Predicted effects of mutations in a helical minibinder for a hagfish E2 binding domain

The target was an E2 binding domain-containing protein from the hagfish Eptatretus burgeri, possibly a single domain of it. The binding site spanned several strands, their adjoining loops and a short helix.

Target sequence: MVFNDADGLYTYTYEAEQKEDCAACSQIPQDLTFPSSAKLQHVLNHLMESSALQMKCPAITATIHGRNKTLYMQTVASIEERTRPNLTKTLTELGLSDGQELAVADVTSPQTLLFRLCLKSGA

Starting binder, 65 residues in two helices: VRIYTIIRYLYRKIYYLNIFYKYIIRIIEKLNKKNNKILIKILKYFLKILKKYIKYLEKILEKIV

In silico complex, binder last:
Amino acid sequence: MVFNDADGLYTYTYEAEQKEDCAACSQIPQDLTFPSSAKLQHVLNHLMESSALQMKCPAITATIHGRNKTLYMQTVASIEERTRPNLTKTLTELGLSDGQELAVADVTSPQTLLFRLCLKSGA
Amino acid sequence: VRIYTIIRYLYRKIYYLNIFYKYIIRIIEKLNKKNNKILIKILKYFLKILKKYIKYLEKILEKIV
């Protein structure tokens, strides 16, 4: 059990991580910018194709209205089949607003990466 | 413990257990060529247990995602 399990206890984390931080831990969400008309497929492609990210089999999850919702996940057939229709929906249709936090896991990463969705108006 | 940590743990564990399952199948195929019936039976039984464990983890992941 981790003593500190939320960013709200950052005063503890700040004091401890004054020594080593976030490039290795990614505790601050990274910004992802897309037009509001973009589809989830576009986000998935970016996660896999970006030279900085190059994720393998990314699983995209968000907390929407207080509930955890997996937007797309592969490797487990029943889940992939259930979430596949989301790939053709726009970010807005999925209930994602500007500032939405996305948690992404891939099969090779030792940590969940946090992103903050920045939606451009008038794309 | 954060839900995202649990999801990542299960997601990766299931992925790597499936790779291990396929690896054991390859070993069984090689042992078939050597006609090692006892070891093949042991490994097939292990595969049954491993597959049940993988399915158990998949069910847990399905409930939380």

Structures and effects on binding all came from a predictive model, and none was measured. Each step was compared with the baseline, the best design up to that point.

Step 1. Glutamate in place of binder Thr5, glutamine in place of Asn18 and threonine in place of Ile25 were predicted to improve binding. None of the original residues had a stable contact. Gln18, longer than asparagine, hydrogen bonded to the backbone of target Thr75, Glu5 grazed target Thr112, and Thr25 stayed off the interface. The new bond plausibly helped, although the mutations were not separated. All three entered the baseline.

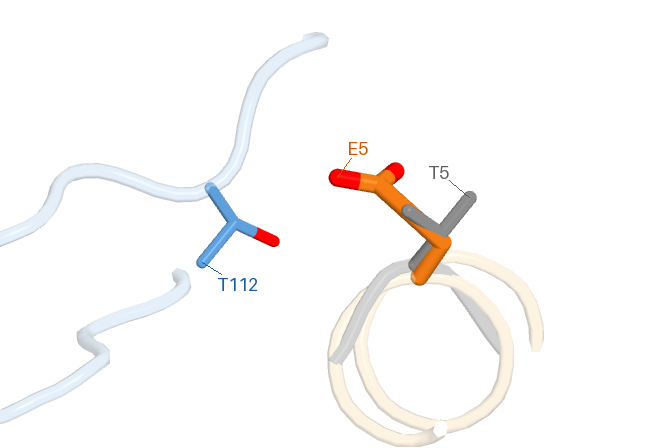
Glutamate in place of binder Thr5 near target Thr112, with the old side chain gray, the new one orange and target residues blue. Dashes in these pictures mark polar contacts in a single prediction; some don't hold up in repeat predictions, and the text doesn't count them.

Step 2. Isoleucine in place of binder Tyr16 had a positive predicted effect. The tyrosine's hydrogen bond to the backbone of target Val107 disappeared and Ile16 made no lasting contact, but binder Tyr11 gained packing against target Asp106. The lost bond was evidently dispensable, and its removal may have let Tyr11 settle more closely. Ile16 was carried forward.

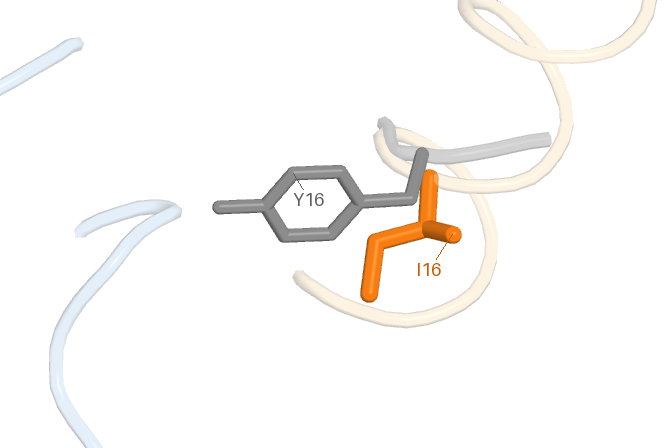
Isoleucine in place of binder Tyr16, with the old binder overlaid on the new pose and no target residue close enough to draw.

Step 3. Phenylalanine in place of binder Ile7, tyrosine in place of Leu10 and aspartate in place of Glu62 were computed to be strongly unfavorable and were discarded. No reliable bound arrangement emerged. Ile7 had lightly touched target Thr61, Asn68, Thr70 and Met73, so a ring there may have caused crowding. Leu10 had no regular contact, while Glu62 had hydrogen bonded to target Ser78 and packed against Ile79.

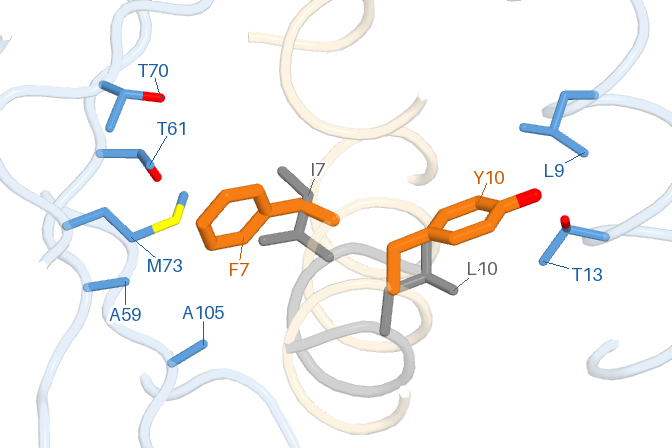
Phenylalanine and tyrosine in place of binder Ile7 and Leu10, with target residues including Thr61, Thr70 and Met73.

Step 4. Phenylalanine in place of binder Glu5, lysine in place of Arg12 and aspartate in place of Glu62 were predicted to impair binding. Phe5 lost touch with target Thr112. Lys12 still packed against target Val107, but its hydrogen bond moved from that residue's backbone to Ser109's. Asp62 kept the glutamate's contacts and added a salt bridge and backbone hydrogen bond with target Arg82. However, the binder shifted and its Ile64 lost a backbone hydrogen bond to target Asn68, which may have offset those gains. The baseline stood.

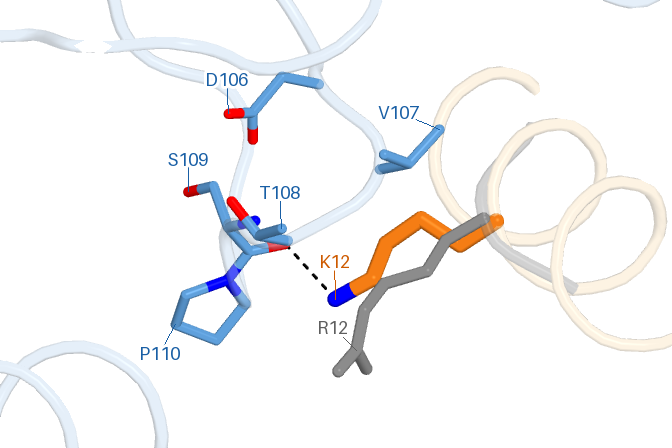
Lysine in place of binder Arg12, beside target Asp106 to Pro110.

Step 5. With alanine in place of binder Glu5 and Tyr11, and methionine in place of Tyr15, the predicted effect was strongly negative, and none was kept. The binder could not be placed with confidence. Tyr11 had hydrogen bonded to the backbones of target Cys57 and Gln74 while packing against Ala59, Met73, Gln74, Thr75, Asp106 and Val107. Tyr15 had bonded to target Lys56. Losing both rings and hydroxyls probably mattered more than losing Glu5's light contact.

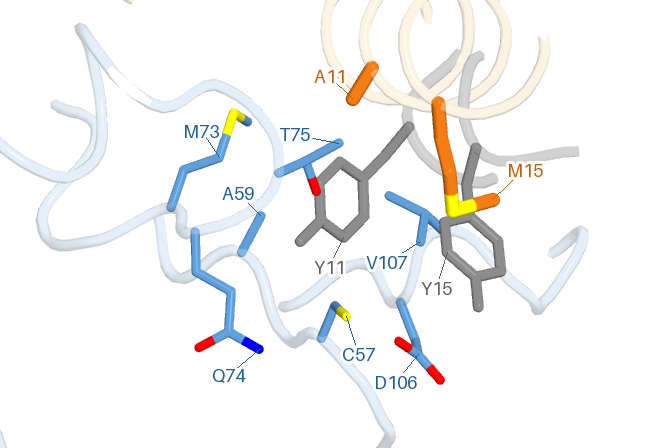
Alanine and methionine in place of binder Tyr11 and Tyr15, with target residues including Cys57, Gln74 and Val107.

Step 6. Valine in place of binder Ile7, phenylalanine in place of Tyr9 and glutamate in place of Tyr11 were computed to be unfavorable and were dropped. Val7 grazed only target Met73, and position 9 remained off the interface. Glu11 kept some packing and hydrogen bonded to target Thr75, but lacked the bonds to Cys57 and Gln74. The binder moved, and its Tyr4 lost a hydrogen bond to target Thr63. A charged, flexible side chain probably filled the space at position 11 poorly.

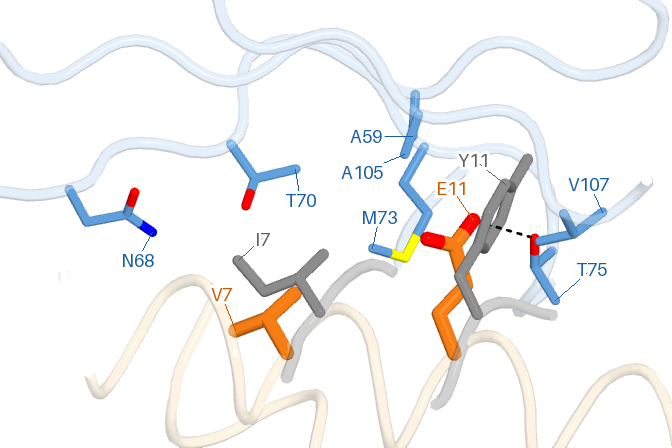
Glutamate and valine in place of binder Tyr11 and Ile7, with target residues including Met73, Thr75 and Val107.

Step 7. Phenylalanine in place of binder Arg12, isoleucine in place of Leu61 and glutamine in place of Glu62 were predicted to impair binding severely. The variant had no dependable pose and was set aside. Phenylalanine could not supply arginine's hydrogen bond to target Val107, and isoleucine may have fitted target Met73 and Ile79 less well than leucine. Glutamine also removed the charge beside target Ser78. Their individual contributions were unresolved.

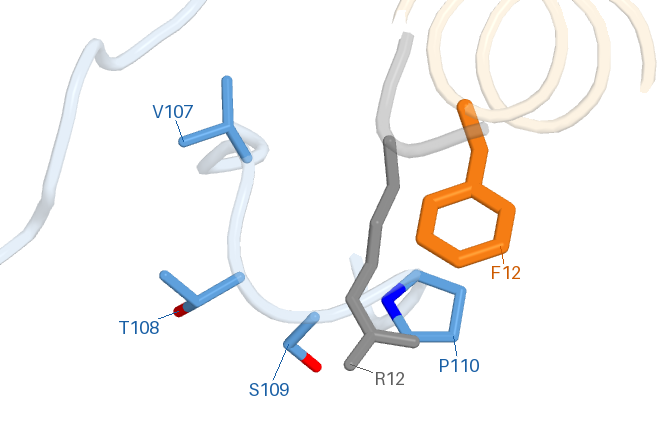
Phenylalanine in place of binder Arg12, beside target Val107 to Pro110.

Step 8. For isoleucine in place of binder Leu10, the predicted effect was negative, so leucine stayed. Neither residue contacted the target consistently, yet the binder shifted. The contacts did not explain this, although isoleucine's branch near the backbone generally suits helices less well.

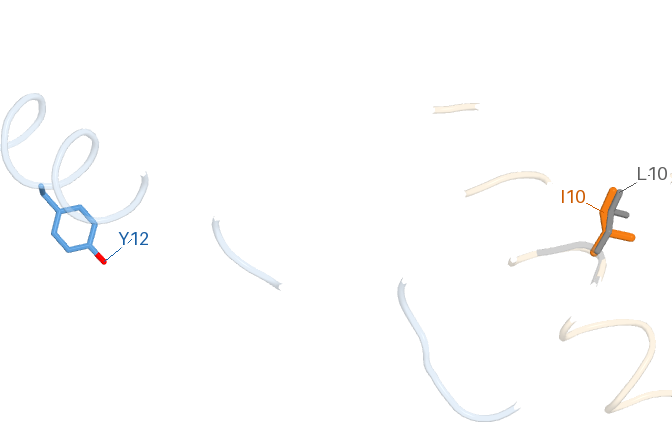
Isoleucine in place of binder Leu10, with target Tyr12.

Step 9. Isoleucine in place of binder Val1, methionine in place of Tyr11 and serine in place of Ile64 were computed to be unfavorable and were not retained. Met11 packed against target Ala59, Thr75, Ala105, Asp106 and Val107, but made neither of tyrosine's hydrogen bonds. Ser64 only brushed target Asn68, where Ile64 had a backbone bond, and position 1 remained free. Hydrophobic packing alone appeared insufficient at position 11, though the change at 64 may have contributed.

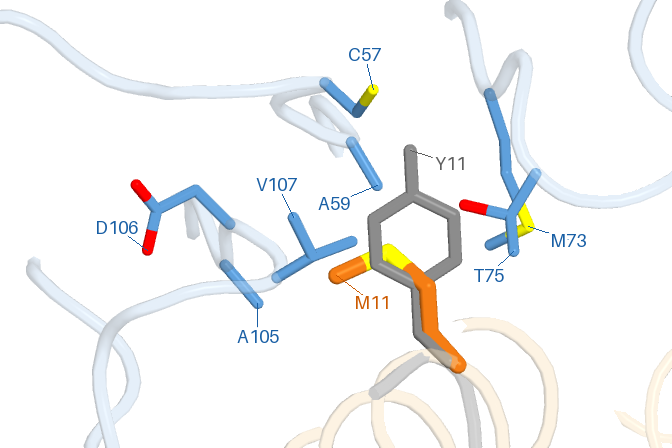
Methionine in place of binder Tyr11, with target residues including Cys57, Ala59 and Val107.

Step 10. Arginine in place of binder Lys52 left predicted binding essentially unchanged. The mutation preserved a positive charge at a position with no stable target contact. The baseline kept lysine.

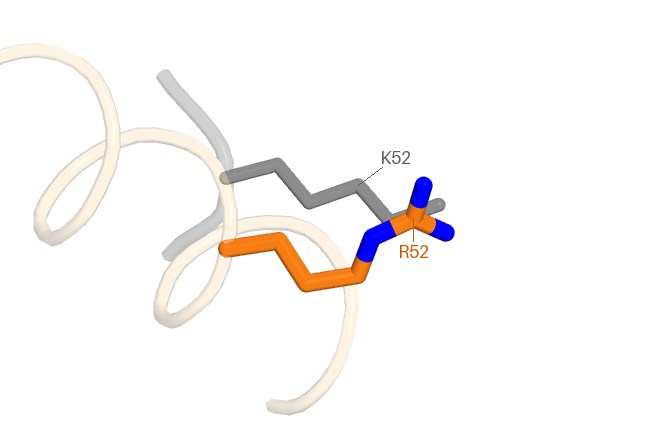
Arginine in place of binder Lys52, with no target residue close enough to draw.

Step 11. Glutamate in place of binder Tyr4, proline in place of Glu5 and lysine in place of Glu62 had a strongly negative predicted effect and were rejected. Tyr4 had packed against target Thr61, Ala103 and Leu114 and hydrogen bonded to Thr63 and Thr112. Glu4 retained only the Ala103 contact. Pro5 left target Thr112 and may have distorted the helix, while Lys62 kept target Ile79 but lost the bond to Ser78. The binder shifted, apparently loosened on both helices.

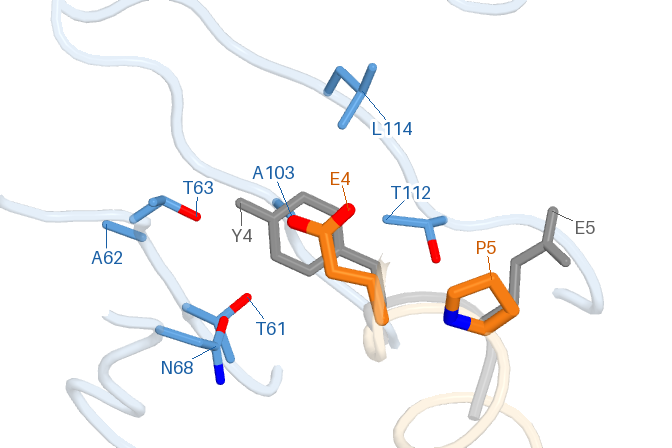
Glutamate and proline in place of binder Tyr4 and Glu5, with target residues including Thr63, Ala103 and Thr112.

Step 12. Tyrosine in place of binder Arg2, glutamine in place of Tyr4 and asparagine in place of Arg8 were predicted to impair binding greatly. Position 2 remained free. Gln4 hydrogen bonded to target Thr63 and Asn68 but no longer covered Thr61 or Leu114. Asn8 bonded to target Thr112, giving up arginine's packing against Pro110 and Gln111 and its bond to the Pro110 backbone. New polar contacts seemingly could not replace the reach and surface of the larger side chains. The baseline was retained.

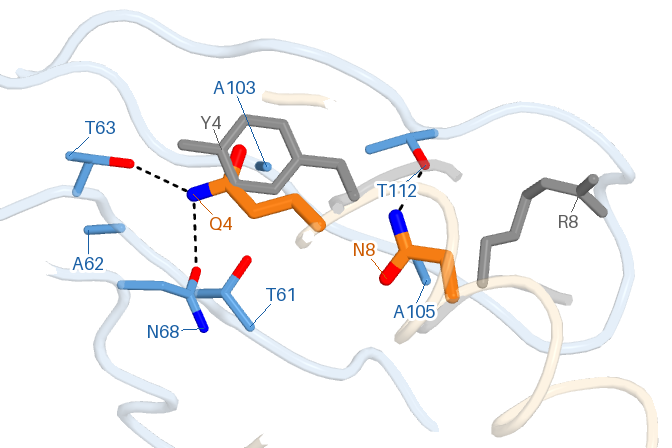
Glutamine and asparagine in place of binder Tyr4 and Arg8, with target residues including Thr63, Asn68 and Thr112.

Step 13. Threonine in place of binder Leu61 was computed to be highly unfavorable, and leucine was kept. This mutation alone left the bound arrangement uncertain. Leu61 had rested against target Met73 and Ile79, a nonpolar patch that the shorter, polar threonine probably could not cover. Together with the isoleucine in step 7, this suggested that shape mattered as well as hydrophobicity.

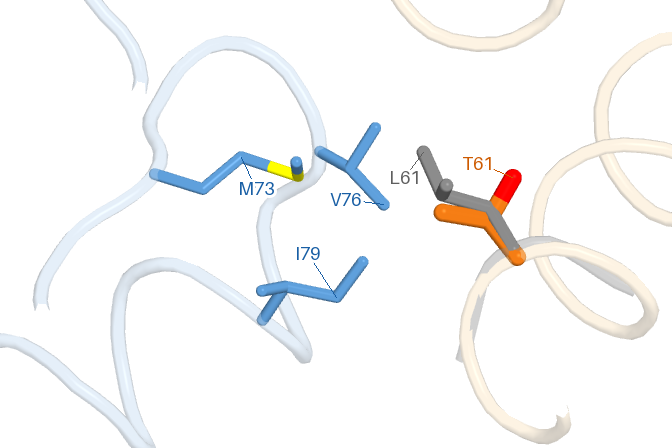
Threonine in place of binder Leu61, overlaid on the earlier design's pose, with target Met73, Val76 and Ile79.

Step 14. With tyrosine in place of binder Arg2 and valine in place of both Ile7 and Tyr15, the predicted effect was strongly negative. Tyr2 made no persistent contact, and Val7 again grazed only target Met73. Val15 packed against target Thr75 and Val107 but lost the hydrogen bond to Lys56. Binder Tyr11 and Arg12 both lost their packing against target Val107, suggesting that Tyr15 had helped seat its neighbors. None was adopted.

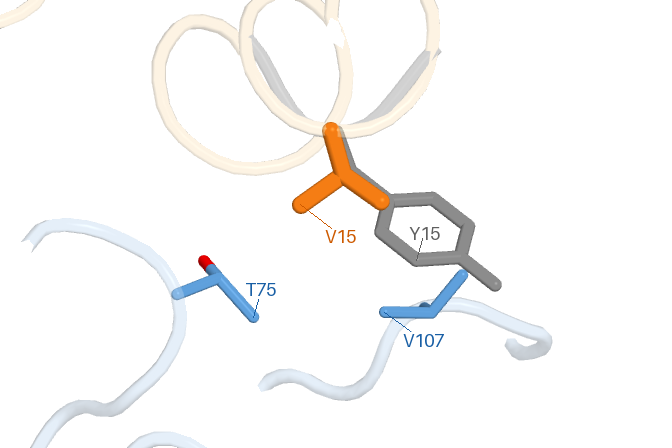
Valine in place of binder Tyr15, with the old binder overlaid on the new pose and target Thr75 and Val107 drawn.

Step 15. Asparagine in place of binder Val1, leucine in place of Ile24 and arginine in place of Lys55 were predicted to improve binding. None of the original residues had engaged the target, and the only addition was a faint contact between Arg55 and target Ser78. This hardly explained the gain, though asparagine can cap a helix and leucine favors helical structure. All three joined the baseline.

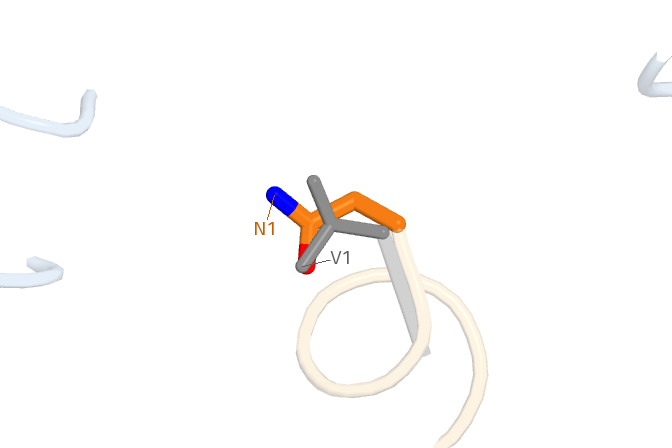
Asparagine in place of binder Val1, with the old binder overlaid on the new pose and no target residue close enough to draw.

Step 16. Threonine in place of binder Ile3, isoleucine in place of Leu47 and arginine in place of Lys52 were computed to be about neutral and were not kept. Thr3 preserved packing against target Asn68 and added a hydrogen bond to it, while positions 47 and 52 stayed off the interface. Binder Ile64 lost its backbone bond to target Asn68, and Glu62 gained one to target Arg82. These changes may have balanced out.

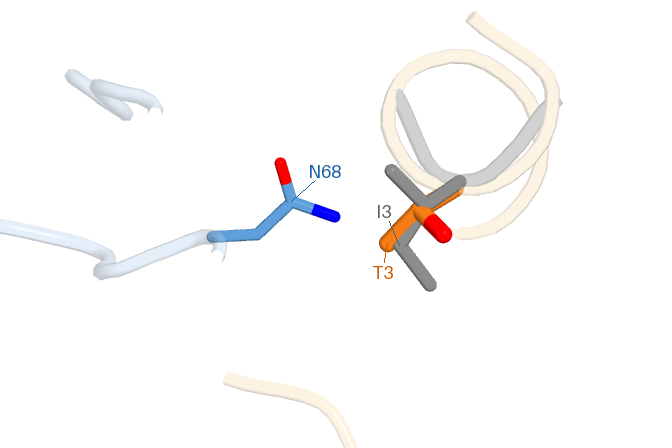
Threonine in place of binder Ile3, beside target Asn68.

Step 17. Tyrosine in place of binder Phe20 made little difference to predicted binding. Neither ring held a contact with the target. Binder Tyr4 gained a bond to the target's Thr63 backbone and Tyr11 gained packing against target Ala105, without a clear benefit. Phe20 remained.

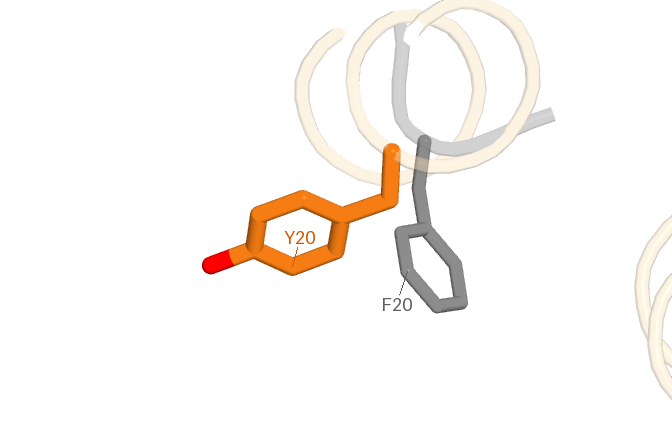
Tyrosine in place of binder Phe20, with no target residue close enough to draw.

The best design came from step 15 and carried Asn1, Glu5, Ile16, Gln18, Leu24, Thr25 and Arg55. Its predicted binding was far better than the starting design's, and its interface was modelled with confidence, with Glu5 now hydrogen bonded to target Thr112.

Final sequence: NRIYEIIRYLYRKIYILQIFYKYLTRIIEKLNKKNNKILIKILKYFLKILKKYIRYLEKILEKIV

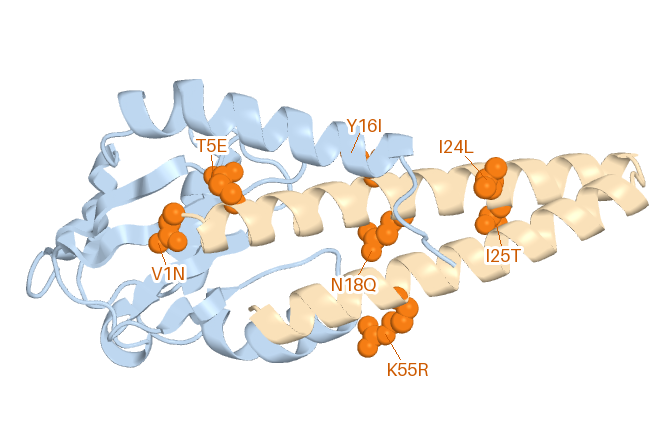
The final complex, with the target pale blue, the binder pale orange and side chains that differ from the start as orange spheres.

On the binder's first helix, the predictions favored large side chains that both pack and hydrogen bond. Tyr4 covered the target's strands and bonded to Thr63, Arg8 reached target Pro110, Tyr11 linked the target's Cys57 and Gln74 backbones, and Tyr15 met target Lys56. On the second helix, they favored leucine at position 61 against target Met73 and Ile79, with Glu62 beside target Ser78. Gains came at the margins, from removing Tyr16 and from combinations that included Glu5, Gln18 and Arg55. The predictions argued against smaller side chains at positions 4, 8, 11, 15 and 61, and against isoleucine at 10, although only positions 10 and 61 among these were changed alone. Extra hydrogen bonds or a salt bridge brought no predicted advantage when established contacts were lost.